Mutating an antibody Fv against a winged helix-turn-helix protein

The target is a winged helix-turn-helix DNA-binding protein from Streptosporangiaceae, or possibly one domain of it.

Target sequence: MTSDGDHPGRHSWTFLSNHAHVLACLDRDPDATMREVAAQVGITLRGVQAIVADLAREGYVHVERQGRRNHYTVLRDRPLRHPLERHASVGGLLGALRPEQAAHRADVG

Starting Fv, numbered sequentially along each chain: VH: QVQLQQSGAELVKPGASVKISCKASGYTFTSYYMNWVKQRPGKGLEWIGQINPKIGFTNYNGKFKGKATLTADKSSSTAYMQFSSLTSEDSAVYFCARAGITLFSGFEYWGQGTTLTVSS VL: DIQMTQTTSSLSASLGDRVSISCRASQDIADQLNWYQQKPDGTVKLLIHYADTLQSGVPSRFSGSGFGTDYSLTITNLEQEDIATYFCQQTEILPTTFGAGTKLEIK

The two are predicted to dock like this:
Amino acid sequence: MTSDGDHPGRHSWTFLSNHAHVLACLDRDPDATMREVAAQVGITLRGVQAIVADLAREGYVHVERQGRRNHYTVLRDRPLRHPLERHASVGGLLGALRPEQAAHRADVG
Amino acid sequence: QVQLQQSGAELVKPGASVKISCKASGYTFTSYYMNWVKQRPGKGLEWIGQINPKIGFTNYNGKFKGKATLTADKSSSTAYMQFSSLTSEDSAVYFCARAGITLFSGFEYWGQGTTLTVSS
Amino acid sequence: DIQMTQTTSSLSASLGDRVSISCRASQDIADQLNWYQQKPDGTVKLLIHYADTLQSGVPSRFSGSGFGTDYSLTITNLEQEDIATYFCQQTEILPTTFGAGTKLEIK
């Protein structure tokens, strides 16, 4: 399955993979449900779940229970994966994508 | 072929500690979560927790927080579960099981189980 | 925590029969439902993941179905080797939780 042409979306391609889109969603809203993330990214529920599994396995996302929901922490200090990108961090990438008004998160602890 | 080999049966007294091992072979140890599951006779299966061996992150079922400690040794491809302050309620068979993460994936491979008996 | 209910604790059937084992979640688990077989010797095997996806190497006489809160495992053409206890598991929300199991016996 291709990343662009076979999924619901507005364009035939995008600059970033859906892994990056999922990271951006979870960084903005750590308590998002997988259905909410799927709607935002424009892919299937099973597609988001597979991406989150990839991200968690590779140490880009940590999931834990908070209250009645899963809580997703994006590990912003981790380097990007491709050799062309490894000098940059996840946080650097997400900072470039983030609308300023969406940066706020409540601390828990 | 993927194999999870657990340490042998344990007979211990209340209040003691025990450490159960799960040695992995046949795959890249750091690429999968290791999970631990408790089974008492007639009580079904209870998830204890998981560890990501690559980065050392753990998650625990709240019922086992403070009771179980999960660790992993990358150099020996071995996951460990340590219990403290054992009681008769801890007598059970304990399994390690490999998954991609606990969420959204099945536990594809299981160890043979380790029987723990806590007896005064 | 999500409660997983298998209302049938044990089930007897004959060789060649078709049986179904039910599993109900206390809330929608979005097809994040696995089925396991535990043989009498204690060994555990994943049969089905994502509610209906057959694990590699599992005979096609096993199948899964359901959605939302209601799921089932179906075994057709029952064989002697199918004597086991069957558990469902949800993997949608931490902690992952299991049903109490359904023991299948061949009469």

All structures here are computed models, and the binding outcomes are predictions drawn from them, not measurements.

With light D28A+A30G+I93T in place, the first variant is predicted to fall far below the starting design, our initial baseline. In that design, light D28 forms a salt bridge with target R35, light A30 sits at the edge of the interface, and light I93 packs against target R65. The variant has no reliable docked model. Losing a charge pair and some nonpolar surface could account for this, but the three mutations cannot be judged separately.

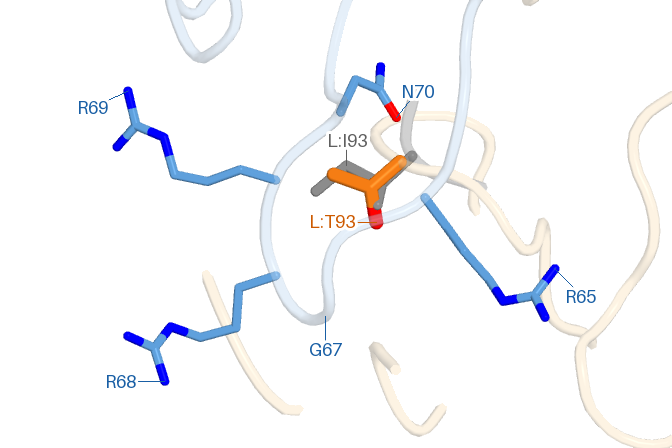
Light I93T near target R65, R69 and N70, with the old side chain in gray, the new one in orange and target residues in blue. These views use one predicted model apiece and draw its polar contacts as dashes; the text follows the consensus of the predictions, so the two can differ.

Carrying heavy I101W, the binder is predicted to form a much weaker interaction than the baseline does. Heavy I101, in CDR-H3, rests on A53 of a target helix. With tryptophan there, the binder cannot be placed with confidence, which suggests that the larger ring is hard to accommodate in these surroundings.

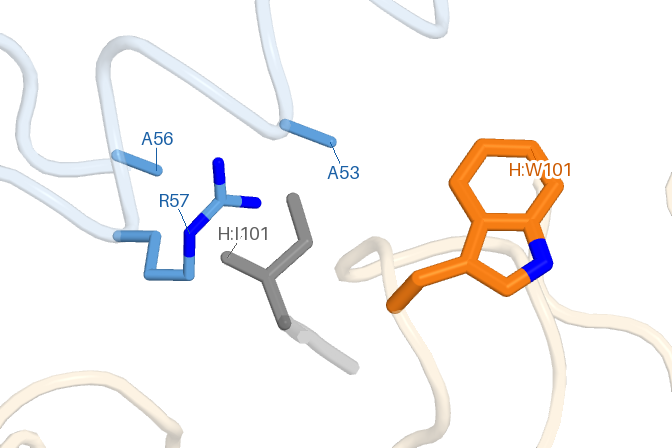
Heavy I101W, laid onto the earlier design's pose, with target A53, A56 and R57.

Heavy G100Y + light L94Y greatly weakens predicted binding. Heavy G100 only grazes target R57, whereas light L94 is closely engaged: it packs on V63 and E64 of a target strand, and its backbone hydrogen bonds to target R65 and N70. No dependable pose emerges. A bulky ring at light 94 might displace that backbone, though either mutation could be responsible.

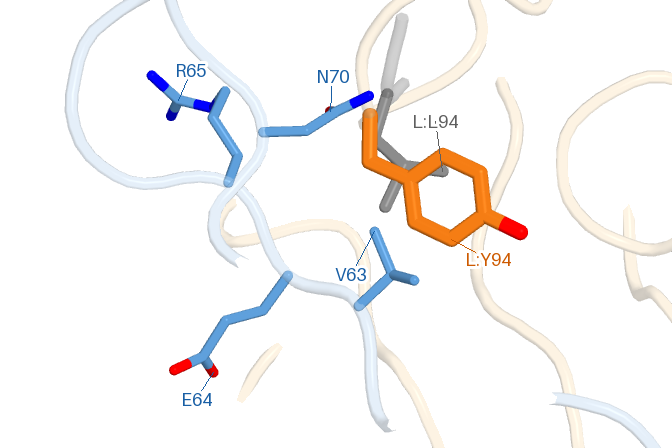
Light L94Y with target V63, E64, R65 and N70.

Heavy I55F+L103G + light L94M seems to diminish predicted affinity sharply. In the baseline, heavy I55 lies against target G59, while heavy L103 and light L94 both cover target V63. The variant's position is uncertain, so its contacts cannot be read. Glycine removes a side chain and loosens the loop, which may be costly when the other residue covering V63 changes too.

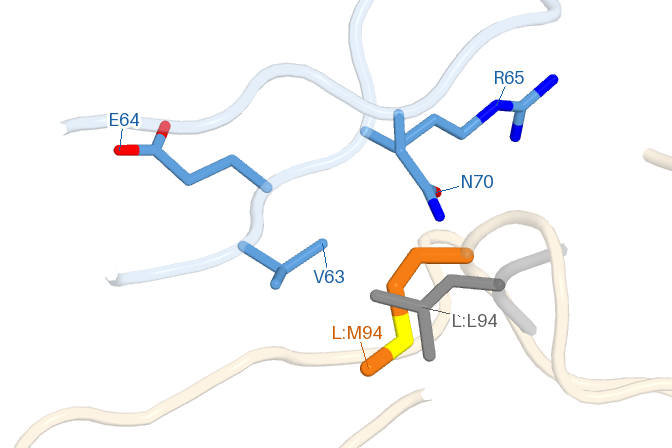
Light L94M with target V63, E64, R65 and N70.

In the presence of heavy I101W + light L94Y, modeled binding appears greatly diminished. Aromatic rings replace the aliphatic side chains that meet target A53 and V63, and no convincing complex results. Since I101W alone has a similar effect, this says little about L94Y except that it does not rescue the tryptophan.

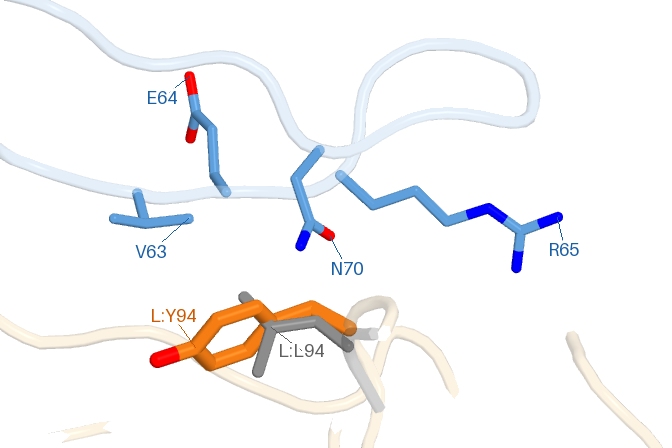
Light L94Y, from the variant with heavy I101W, beside target V63, E64, R65 and N70.

With light Q32T in place, the binder is predicted to underperform the baseline. Light Q32, in CDR-L1, both hydrogen bonds to target Q49 and packs against it. The shorter threonine keeps a hydrogen bond but loses the packing, so the reach of glutamine appears useful in this version of the interface.

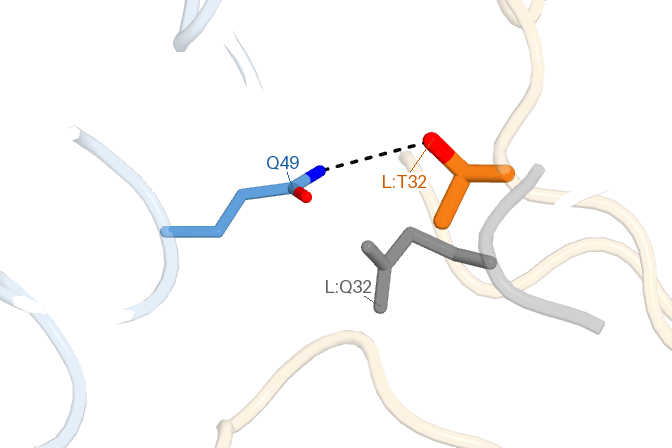
Light Q32T with target Q49.

Carrying heavy F104Y + light L94F, the binder is expected to interact far more weakly than the baseline. Heavy F104 packs against target M34, Q49 and V52, a largely nonpolar patch where an added hydroxyl may lack a partner. Light 94 again receives a ring beside the target strand. Without a trustworthy pose, neither explanation can be singled out.

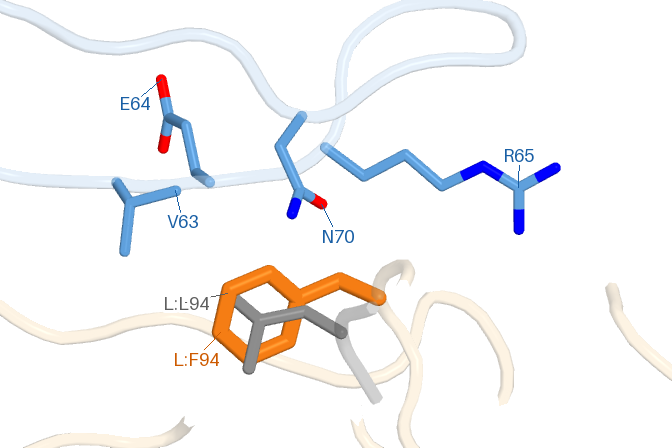
Light L94F with target V63, E64, R65 and N70.

Heavy Y32F weakens predicted binding. Heavy Y32, in CDR-H1, has no steady contact with the target, yet removing its hydroxyl leaves the docking uncertain. The contacts do not explain this result.

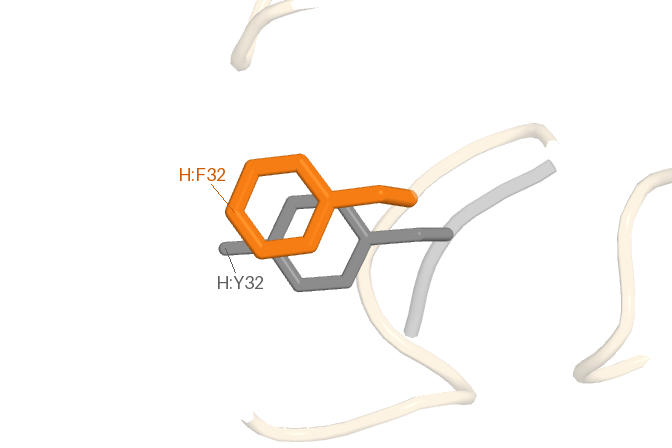
Heavy Y32F, with no target residue close enough to be drawn.

Heavy F57Y+S105I + light Q32N seems to reduce computed affinity severely. In the baseline, heavy F57 packs on target H62 and L75, heavy S105 makes no lasting target contact, and light Q32 engages target Q49. The variant does not settle into a clear binding position. A hydroxyl near L75 or a shorter amide at Q49 might each be unfavorable, but neither is tested alone.

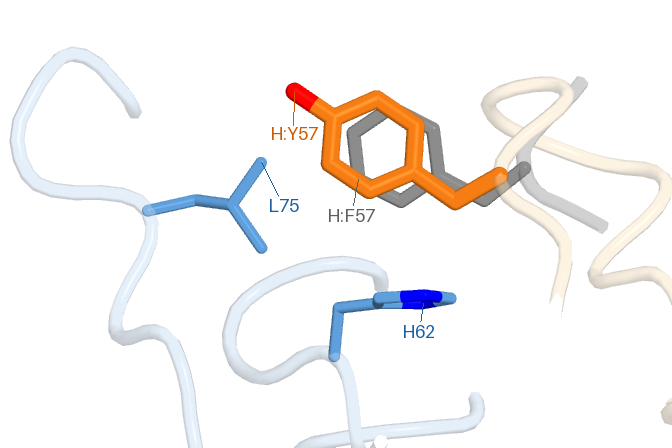
Heavy F57Y with target H62 and L75.

In the presence of heavy F104L, predicted binding appears diminished. Leucine still touches target Q49 but no longer packs on target M34 or V52. Heavy L103 also loses its packing on target V63, and light Q32 its hydrogen bond to Q49. The phenylalanine ring therefore seems both to span its own patch and to help position neighboring residues.

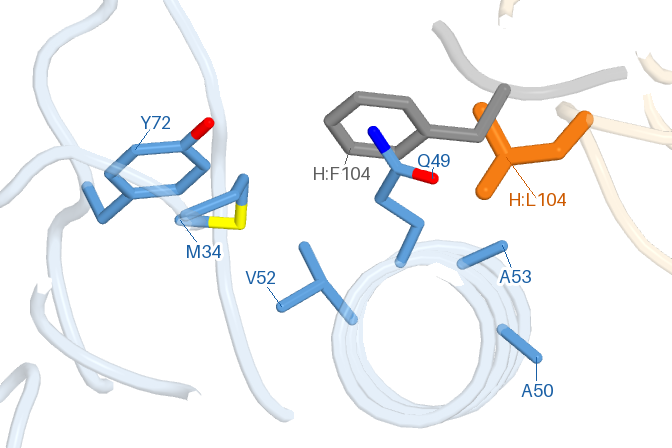
Heavy F104L with nearby target residues, including M34, Q49 and V52.

With heavy T58V+L103V + light Y50F in place, the binder is predicted to underperform the baseline by a wide margin. Heavy T58 only brushes target H62, heavy L103 packs on target V63, and light Y50 packs on target R46. Each substitution looks conservative, yet together they remove two hydroxyls and shorten a packing side chain. The modeled pose is unreliable, and the cause remains unresolved.

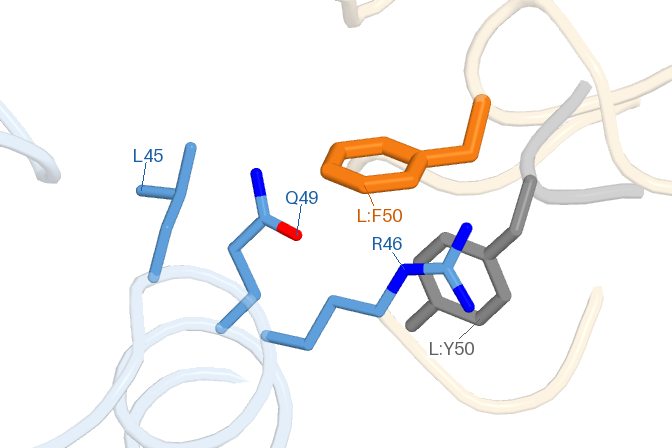
Light Y50F with target L45, R46 and Q49.

Carrying heavy G100Y, the binder forms an interaction predicted to roughly match that of the baseline. Where glycine hardly reaches the target, tyrosine packs on target A53, D54 and R57 and hydrogen bonds to D54 and R57. Light E92 and the backbone of light A30 also gain hydrogen bonds to target Q49. The added contacts bring no clear benefit, perhaps because burying polar groups has its own cost, and the starting design remains the baseline. This tolerance does point to light L94Y as the likelier problem in their earlier pairing.

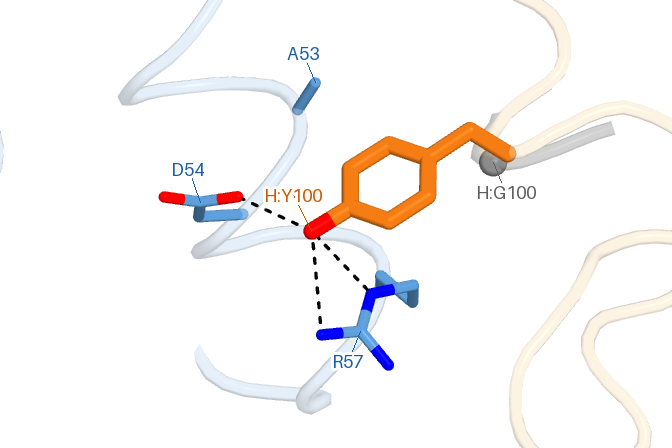
Heavy G100Y with target A53, D54 and R57.

Heavy G100Y+I101W + light I93L strengthens predicted binding, and this variant becomes the baseline. Heavy Y100 again engages target A53, D54 and R57. Heavy W101 covers target V52, A53, A56 and V63, a nonpolar surface running from helix to strand, where isoleucine packed only on A53. Light L93 keeps the contact with target R65 and adds R69. Target R57 also gains a hydrogen bond from the heavy S31 backbone and packing from heavy Y33, while heavy N59 loses its packing on target E64. Since tryptophan alone was strongly unfavorable, it evidently depends on its companions. Y100 may shape the loop so that the ring fits, although L93 could contribute too.

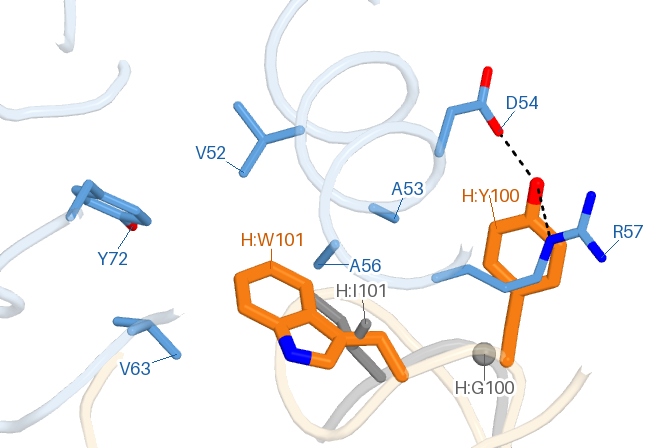
Heavy I101W and G100Y with target V52, A53, D54, A56, R57, V63 and Y72.

Light Q32T, made on this new baseline, seems to enhance predicted affinity and is carried forward. Glutamine's hydrogen bond and packing with target Q49 give way to a marginal contact, so the contacts do not explain the gain. The same mutation was unfavorable in the starting design, which shows that its predicted effect depends on the surrounding sequence.

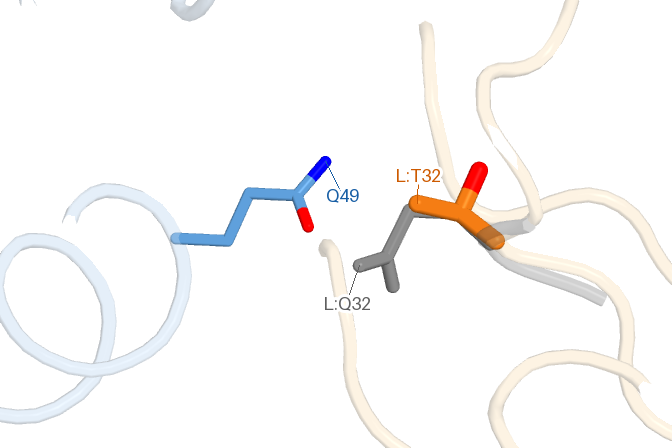
Light Q32T, in the design carrying heavy Y100 and W101, with target Q49.

In the presence of heavy L103F + light Y50N+L93M, modeled binding appears strongly diminished. Heavy F103 still packs on target V63. Light N50 trades the tyrosine's packing on target R46 for a backbone hydrogen bond, and light M93 keeps target R65 but loses R69. Reduced packing against these arginines is one plausible cause, and crowding by F103 near heavy W101 is another.

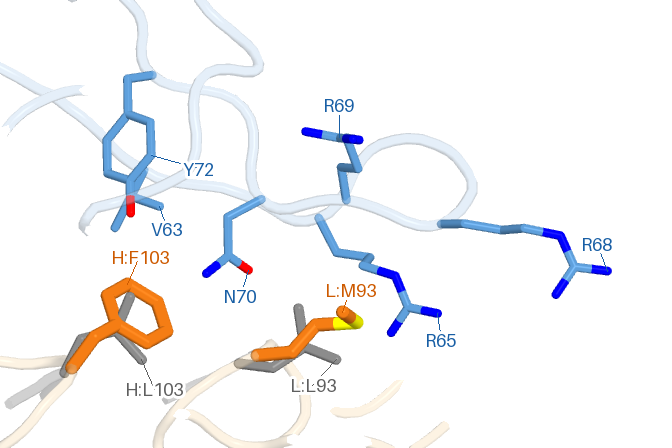
Light L93M and heavy L103F with nearby target residues, including V63, R65 and R69.

With heavy L103P + light Y50H in place, the binder is predicted to outperform the baseline, and both mutations are kept. Heavy P103 preserves packing on target V63 and may stiffen CDR-H3. Light H50 retains a ring against target R46 and adds a hydrogen bond to target Q49. Elsewhere, heavy W101 gains packing on target Y72, and a close approach between the like charges of heavy K54 and target R78 disappears, although heavy Y100 stops packing on target D54. The benefit cannot be assigned to either mutation alone.

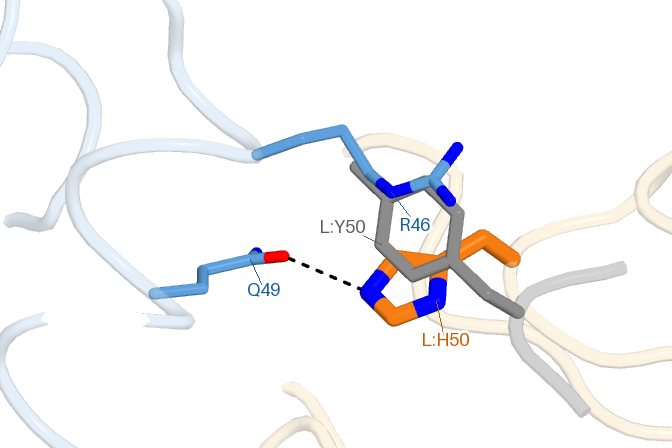
Light Y50H with target R46 and Q49.

Carrying heavy Y100G + light T53A, the binder is predicted to interact far more weakly than the baseline, so neither mutation is kept. Glycine gives up the packing on target R57, and alanine loses the hydrogen bond from light T53 to target R46. Heavy Y33 also loses its packing on R57 and its hydrogen bond to the target A56 backbone, and heavy W101 pulls away from target V52. This fits the idea that Y100 supports W101, although T53A may share the responsibility.

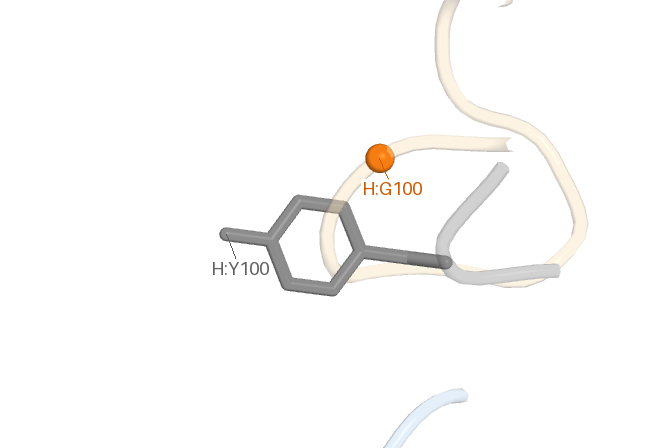
Heavy Y100G, with the old binder laid onto the new pose and no target residue close enough to be drawn.

The best design overall carries heavy G100Y+I101W+L103P and light Q32T+Y50H+I93L. It is predicted to bind far better than the starting design, and its interface is modeled with confidence.

Final Fv: VH: QVQLQQSGAELVKPGASVKISCKASGYTFTSYYMNWVKQRPGKGLEWIGQINPKIGFTNYNGKFKGKATLTADKSSSTAYMQFSSLTSEDSAVYFCARAYWTPFSGFEYWGQGTTLTVSS VL: DIQMTQTTSSLSASLGDRVSISCRASQDIADTLNWYQQKPDGTVKLLIHHADTLQSGVPSRFSGSGFGTDYSLTITNLEQEDIATYFCQQTELLPTTFGAGTKLEIK

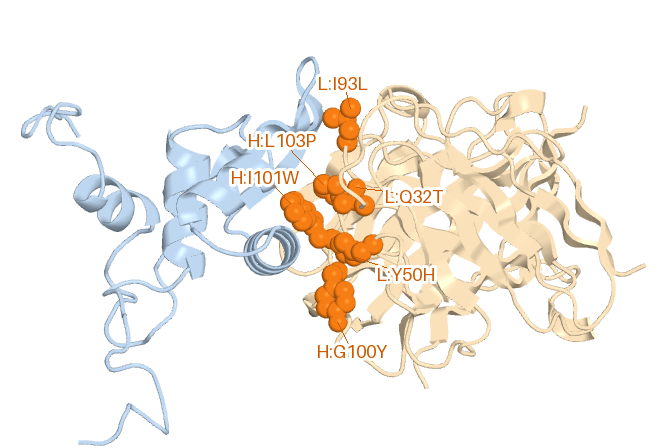
The final complex, with the target in pale blue, the binder in pale orange and side chains that differ from the start as orange spheres.

For this target, the predictions favor an aromatic CDR-H3 spread across the helix and adjoining strand: heavy Y100 against target R57, heavy W101 over target V52, A53, A56, V63 and Y72, and heavy F104 on target M34 and Q49. Compact proline suits heavy 103 when accompanied by light H50, whose polar ring meets target R46 and Q49. Along the strand, the favored design has leucines at light 93 and 94, with the backbones of light E92 and L94 hydrogen bonding to the target. Threonine is preferred at light 32 only in the remodeled interface.

Around this core, the best model retains heavy Y33 and N52 as hydrogen bond partners for the target A56 backbone, heavy F57 as a ring against target H62 and L75, and light T53 as a hydroxyl for target R46. Opposite charges pair light D1 with target R65, light D28 with target R35, and heavy K54 with target E58, though none of these is tested alone.

The predictions argue against introducing heavy W101 without its companion mutations, shrinking heavy F104 to leucine, or removing the hydroxyl of heavy Y32. Replacing light L94 also looks risky, since every variant that does so fares much worse, albeit always with other mutations present.